The surface at issue lies on an NfeD family protein from Cyanobacteriota, where the binder, a nanobody, covers several short stretches of strand and the loops beside them. All structures and effects on binding are a prediction model's plausible estimates, and none has been measured.

Target sequence: MSQFFDGMATVSKTIRPPFAGRVHFRGTWWNAVCQSSTTLNPGDLVRVVDREGITLIVELVSRISTIESPETIVHLESDEVRES

Starting nanobody: QVQLVESGGGLVQAGDSLRLSCAASGRISNKLASGWFRQALGKEREFVAVISSRGGSTYYTDSVKGRFTISRDNAKNTVYLQMNSLKPEDTAVYYCARLLLLFPDGDGYSYSAAYWGQGTQVTVSS

Predicted structure:
């Protein structure tokens, strides 16, 4: 079985393709883009599938149950780090 | 050497169409979004259009919506900008880019590119 070299990340700033957002990945924040047309909202779980320089390429984890989850996640317990 | 090369610019009259091409060497990755930017004389470079790496998402600055269409052919590693109904205010040097990031920022856009082209002049006379 392949290793988990793609890794998992959590969206910290909305990724609205073709616009970049940000993800929290392995203890730090990265600029991130998604190749699909799906908007990824803060709190969404994504898989890192590639990297170009300092920009991660991510995909939504396919097991996400509904589209309204992004809006719910935006209302996450907002004591998380402020994105700076 | 890895380069982006724009072509298709020229002098046209208002109402005319032009199609710009941006060819990349085969060594430039297709994994990044591609964009068109323009810089009019005496002004800062501004965002025009962007297309996602797979082509499924596009976005345009308000002043070109409905008139310009960005597209890409990944087999040729080429990005296009079809410019219809050209206006004198579209006069600028047009640059293509492979984007590391692009996002709305205030009343404009923040962006950074891995590669920029050299630019092609588009001049629209009344």
């Amino acid at each position: 079985m392949s290793q988990f070299f793609d890794g998992m990340a959590t969206v910290s700033k909305t990724i609205r393709p073709p616009f970049a957002g940000r993800v929290h990945f392995r203890g730090t924040w990265w600029n991130a883009v998604c190749q699909s047309s799906t908007t990824l909202n803060p709190g969404d779980l994504v898989r890192v599938v590639d990297r170009e320089g300092i920009t991660l390429i991510v995909e939504l984890v396919s097991r996400i149950s509904t589209i309204e989850s992004p809006e719910t996640i935006v209302h996450l317990e907002s004591d998380e780090v402020r994105e700076s | 050497q890895v380069q982006l090369v724009e072509s298709g610019g020229g002098l046209v009259q208002a109402g005319d169409s032009l199609r710009l091409s941006c060819a990349a060497s085969g060594r430039i990755s297709n994994k990044l979004a591609s964009g068109w930017f323009r810089q009019a004389l005496g002004k800062e470079r501004e965002f025009v259009a962007v297309i996602s790496s797979r082509g499924g998402s596009t976005y345009y600055t308000d002043s070109v919506k409905g008139r310009f269409t960005i597209s890409r052919d990944n087999a040729k590693n080429t990005v296009y900008l079809q410019m219809n109904s050209l206006k004198p205010e579209d006069t600028a040097v047009y640059y293509c880019a492979r984007l590391l990031l692009l996002f709305p920022d205030g009343d404009g856009y923040s962006y950074s590119a891995a590669y920029w082209g050299q630019g092609t002049q588009v001049t629209v006379s009344s």

Residues are numbered sequentially along each chain, without an antibody numbering scheme. Each mutant is compared with the baseline, the best design up to that point. The first baseline is the starting nanobody, which the model cannot place on the target with confidence.

## S57N in CDR2

For S57N, predicted binding to the target is steady. The edit exchanges the binder's small Ser57 hydroxyl for a longer amide. Neither version docks reliably, so there are no contacts to compare, and serine stays.

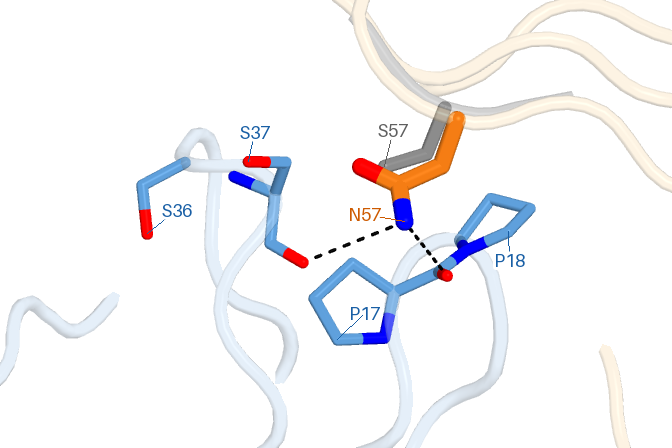
S57N near target Pro17, Pro18, Ser36 and Ser37, with the old side chain gray, the new one orange and target residues blue. These views use one predicted model apiece and draw its polar contacts as dashes; the text follows the consensus of the predictions, so the two can differ.

## S53R in CDR2

The S53R mutant is predicted to be a worse binder than the baseline. A long, positively charged side chain replaces the binder's Ser53. With both placements uncertain, contacts cannot explain the decline, and the edit is dropped.

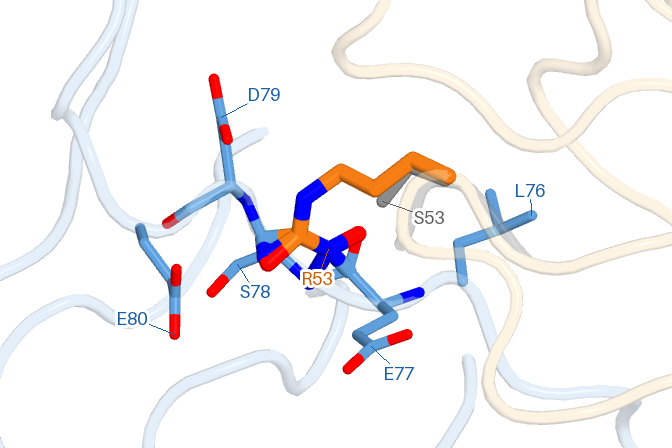
S53R near target Leu76 to Glu80, with the old binder laid onto the new pose.

## T58R in CDR2

T58R probably makes no difference to predicted binding. Lengthening the binder's Thr58 and giving it a charge leaves the docking unresolved, so the starting design remains the baseline.

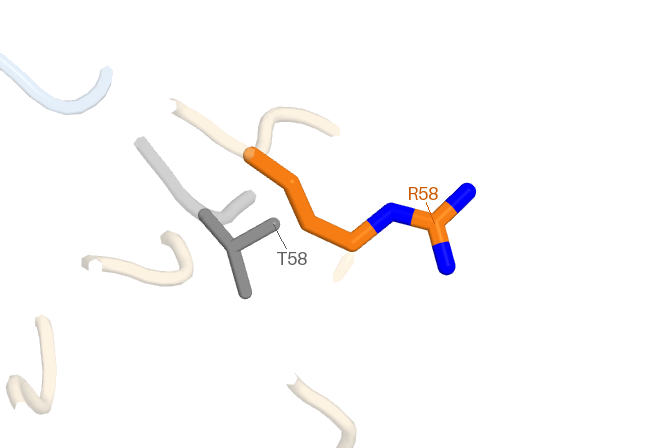
T58R, with no target residue close enough to be drawn.

## A114D in CDR3

In the model, the A114D mutant looks like an improvement. The nanobody now takes up a defined position, although its new Asp114 makes no lasting contact with the target. The effect may be indirect, perhaps through the conformation of CDR3. A114D is carried forward.

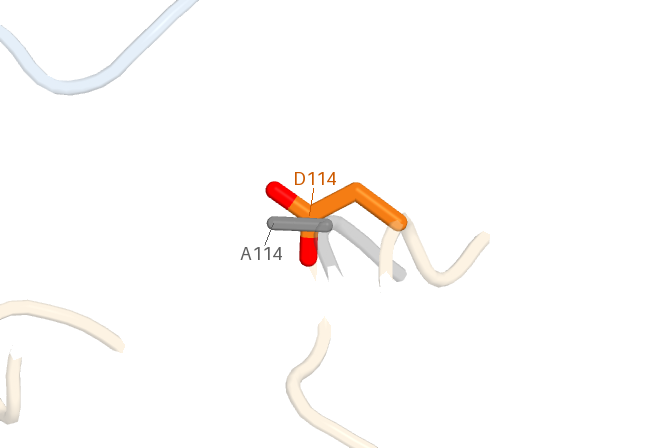
A114D, with no target residue close enough to be drawn.

## L102A in CDR3

Against the target, L102A is predicted to perform on par with the baseline. Like the binder's Leu102, alanine touches target Phe19 and forms a main-chain hydrogen bond with target Ala20. The pose shifts, and binder Ser57 leaves target Pro18. A large side chain thus seems unnecessary at 102, but leucine stays.

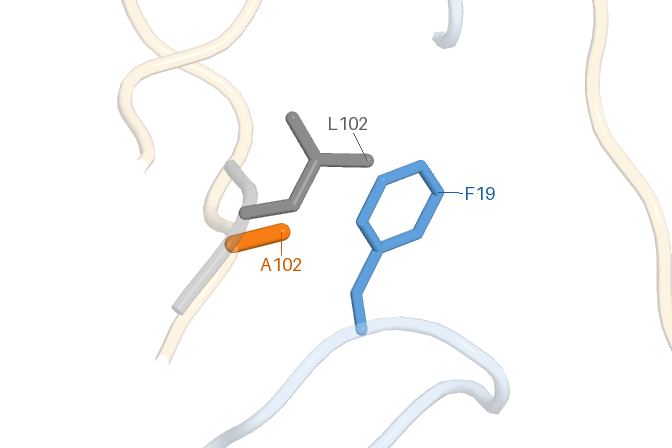
L102A beside target Phe19, with the old binder laid onto the new pose.

## L32F in CDR1

The model's verdict on L32F is impaired binding. The binder's Leu32 rests against target Glu52 and Thr55, whereas with phenylalanine the complex loses its defined arrangement. The rigid ring may fit poorly in this space, and leucine is retained.

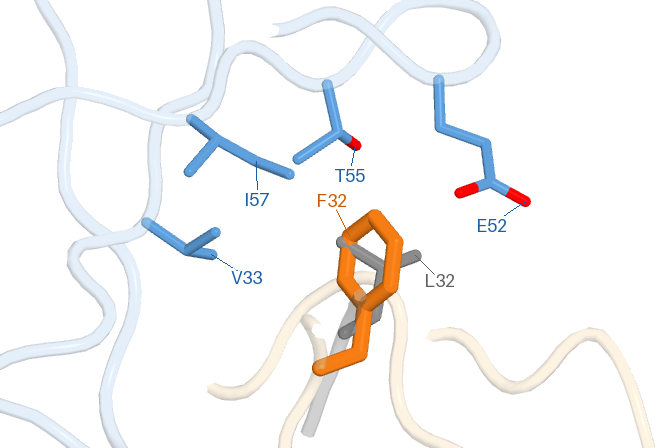
L32F among target Val33, Glu52, Thr55 and Ile57.

## Y59F in CDR2

For Y59F, computed binding holds steady. The binder's Tyr59 lies against target Pro18 and Phe19, while phenylalanine keeps only the Phe19 contact. The hydroxyl appears dispensable, but removing it gains nothing and the baseline stands.

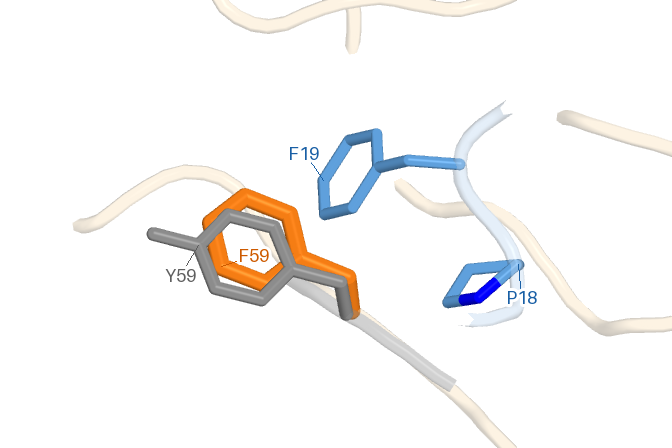
Y59F beside target Pro18 and Phe19.

## S53Y in CDR2

The S53Y mutant is expected to bind less well than the baseline. The binder's Ser53 hydrogen-bonds to target Gln35, and with tyrosine the model no longer settles on a placement. Since arginine also fared worse, this position probably has little room for a large side chain. Serine stays.

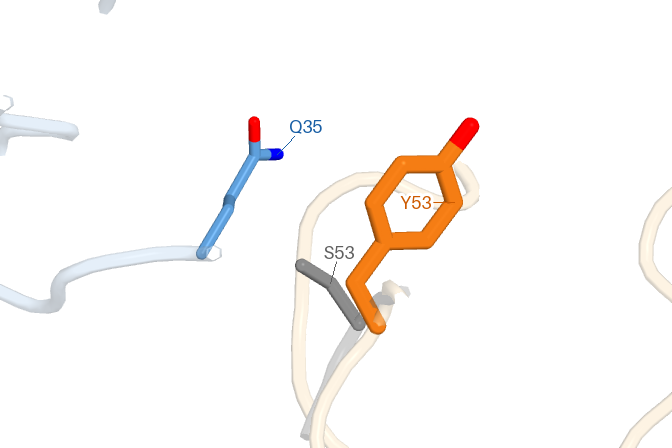
S53Y beside target Gln35.

## L32Q in CDR1

L32Q probably impairs binding, and by a large predicted margin. Glutamine is close to leucine in size but polar, and the docking that held binder Leu32 against target Glu52 and Thr55 becomes unreliable. Together with L32F, this suggests a need for both nonpolar character and leucine's shape. The edit is discarded.

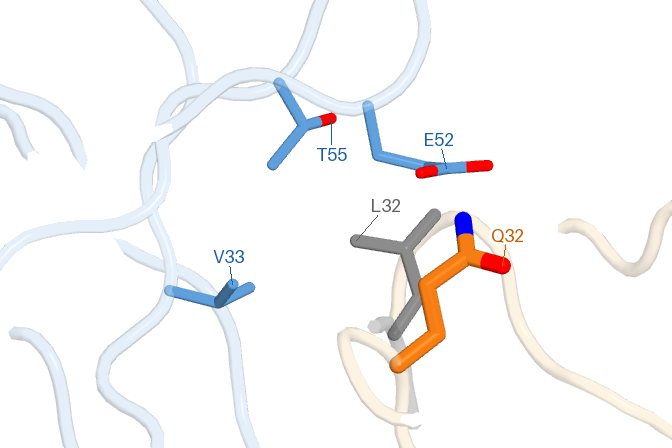
L32Q among target Val33, Glu52 and Thr55.

## L102I in CDR3

The L102I mutant looks like a step forward in the predictions. The binder's Ile102 preserves leucine's contact with target Phe19 and its main-chain bond to Ala20, while binder Phe103 loses touch with Ala20. These contacts do not explain the gain, though branching near the backbone may favor an extended loop conformation. L102I joins A114D in the baseline.

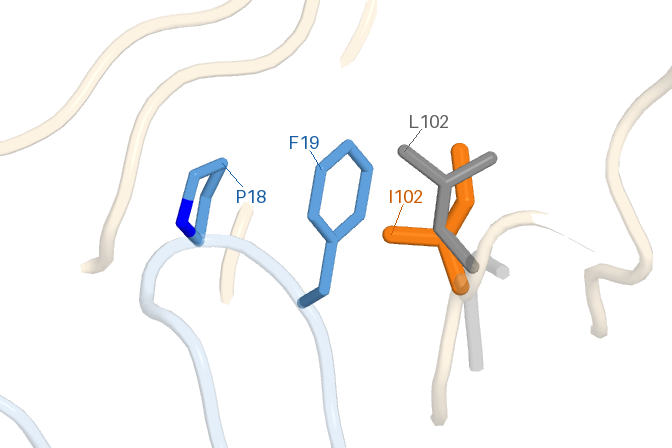
L102I beside target Pro18 and Phe19, with the old binder laid onto the new pose.

## I102T in CDR3

I102T is predicted to perform worse than the baseline. Threonine touches target Ala20 but gives up isoleucine's main-chain bond to it and the contact with Phe19.

The surrounding loop rearranges. Binder Leu100 trades a backbone hydrogen bond to target Thr55 for contacts with Ala20 and Asn31, binder Leu101 moves from Asn31 to Phe19, and binder Pro104 leaves Phe19. Threonine is branched like isoleucine, so its polarity is the likelier problem beside an aromatic ring. Isoleucine stays.

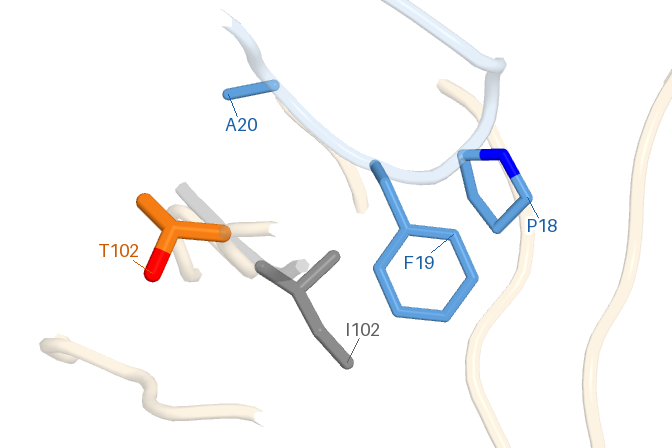
I102T near target Pro18, Phe19 and Ala20.

## V50F in CDR2

For V50F, the model returns sharply impaired binding. The binder's Val50 sits against target Pro18, and phenylalanine leaves the nanobody without a dependable placement. Both residues are hydrophobic, which points to excess bulk as the cause. Valine is kept.

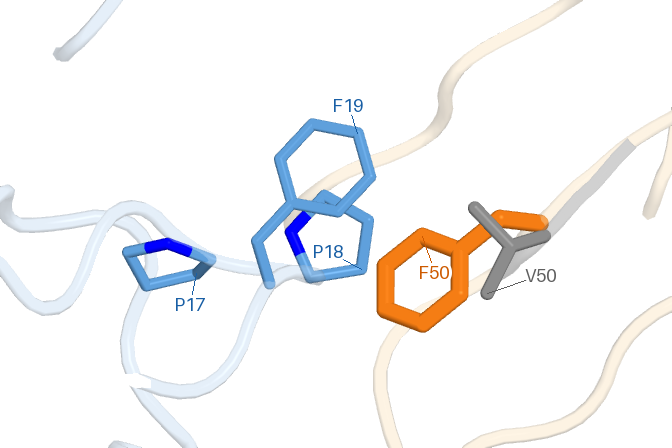
V50F near target Pro17, Pro18 and Phe19, with the mutant laid onto the earlier design's pose.

## L99N in CDR3

For L99N, predicted binding is much higher. The binder's Leu99 has no persistent partner on the target, whereas Asn99 hydrogen-bonds to target Glu52, an amide being a natural donor to a carboxylate.

Elsewhere, binder Lys31 gains a hydrogen bond to the backbone of target Arg51, binder Leu32 reaches target Val33, and binder Phe103 returns to target Ala20. The salt bridge from binder Arg98 to Glu52 is lost, as is the backbone bond from binder Leu100 to target Thr55. The benefit may come from this wider adjustment as well as the new bond. L99N is carried forward.

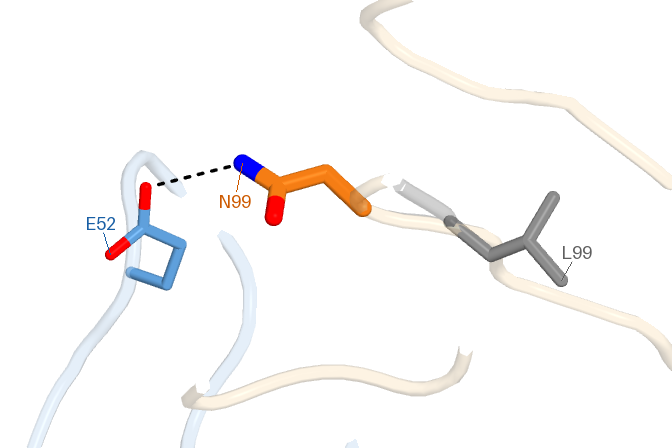
L99N beside target Glu52.

## L101P in CDR3

The L101P mutant is modelled as a weaker binder than the baseline. The binder's Leu101 leans on target Asn31, while proline only grazes target Thr55. Binder Lys31 gains a salt bridge to target Glu52 but loses its bond to the Arg51 backbone. Proline's short reach and constrained backbone plausibly account for the decline, and leucine remains.

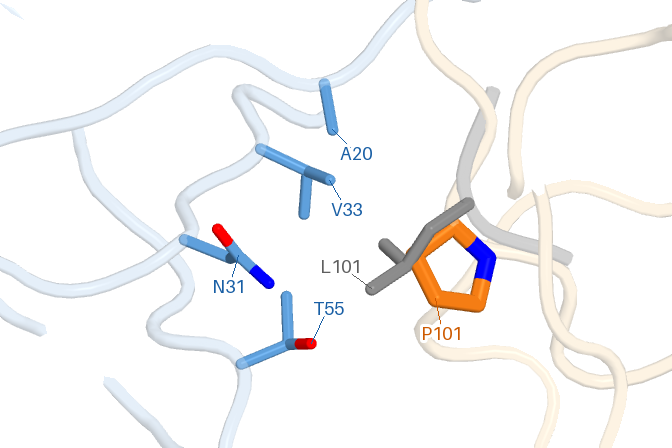
L101P near target Ala20, Asn31, Val33 and Thr55.

## S29T in CDR1

S29T probably leaves predicted binding unchanged. At binder position 29, serine and threonine both hydrogen-bond to target Glu52, so the extra methyl group appears to be merely tolerated. The baseline keeps serine.

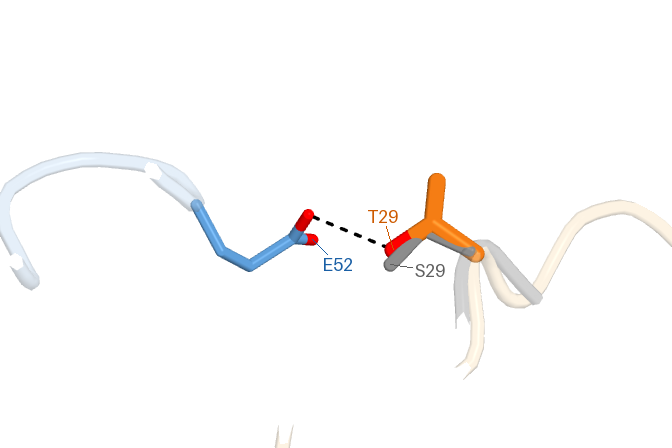
S29T beside target Glu52.

## I102P in CDR3

As computed, the I102P mutant looks like a step backward. Proline retains the contact with target Phe19 and a main-chain bond with Ala20. Binder Leu101 also gains target Thr55, and binder Asp114 is no longer near the like charge of target Glu52. None of this explains the loss, which may reflect proline's restriction of the backbone. Isoleucine is retained.

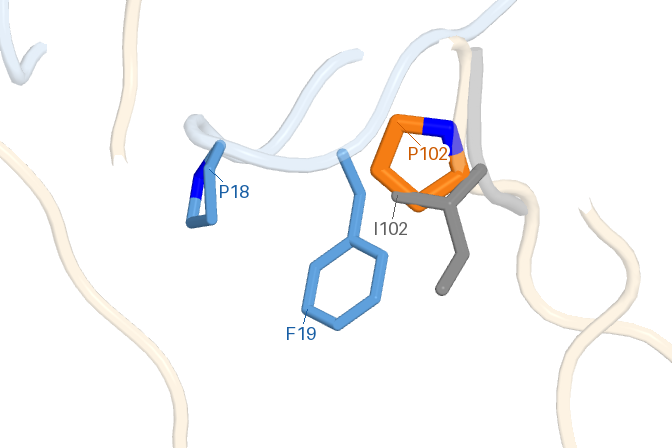
I102P beside target Pro18 and Phe19.

## R54K in CDR2

R54K is expected to perform on par with the baseline. The binder's Arg54 both lies along target Gln35 and hydrogen-bonds to it, whereas lysine keeps only the packing. That bond seems to contribute little, and the baseline is unchanged.

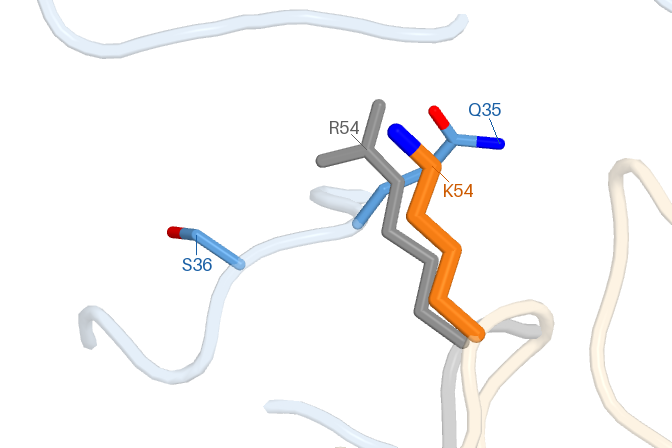
R54K beside target Gln35 and Ser36.

## The resulting design and what the target favors

The best design is A114D+L102I+L99N. It is predicted to bind far better than the starting nanobody, with a confidently modelled interface.

Final sequence: QVQLVESGGGLVQAGDSLRLSCAASGRISNKLASGWFRQALGKEREFVAVISSRGGSTYYTDSVKGRFTISRDNAKNTVYLQMNSLKPEDTAVYYCARNLLIFPDGDGYSYSADYWGQGTQVTVSS

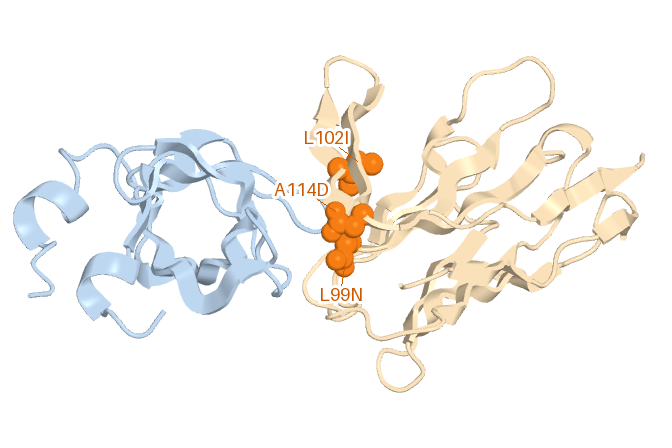
The final complex, with the target pale blue, the binder pale orange and side chains that differ from the start as orange spheres.

At the target's Pro18, Phe19 and Ala20, the predictions favor nonpolar side chains of suitable size. Binder Val50 meets Pro18, while Tyr59, Ile102, Pro104 and Tyr109 gather around Phe19. Isoleucine does best of the residues tried at 102, whose backbone pairs with Ala20, and either tyrosine or phenylalanine serves at 59. Nearby, binder Leu101 and Phe103 cover target Asn31.

Around target Glu52, the predictions favor hydrogen-bond donors on the binder: asparagine at 99 and serine or threonine at 29. Binder Leu32 fits against target Val33, Glu52 and Thr55, and binder Lys31 forms a salt bridge with target Asp50. Target Gln35 is best met by a small serine at binder position 53, with arginine or lysine at 54. Aspartate is preferred to alanine at binder position 114 despite ending up near Glu52, for reasons the contacts leave open.

On the binder, the predictions argue against bulk at 50 and 53, an aromatic or polar replacement for Leu32, threonine at 102, and proline at 101 or 102.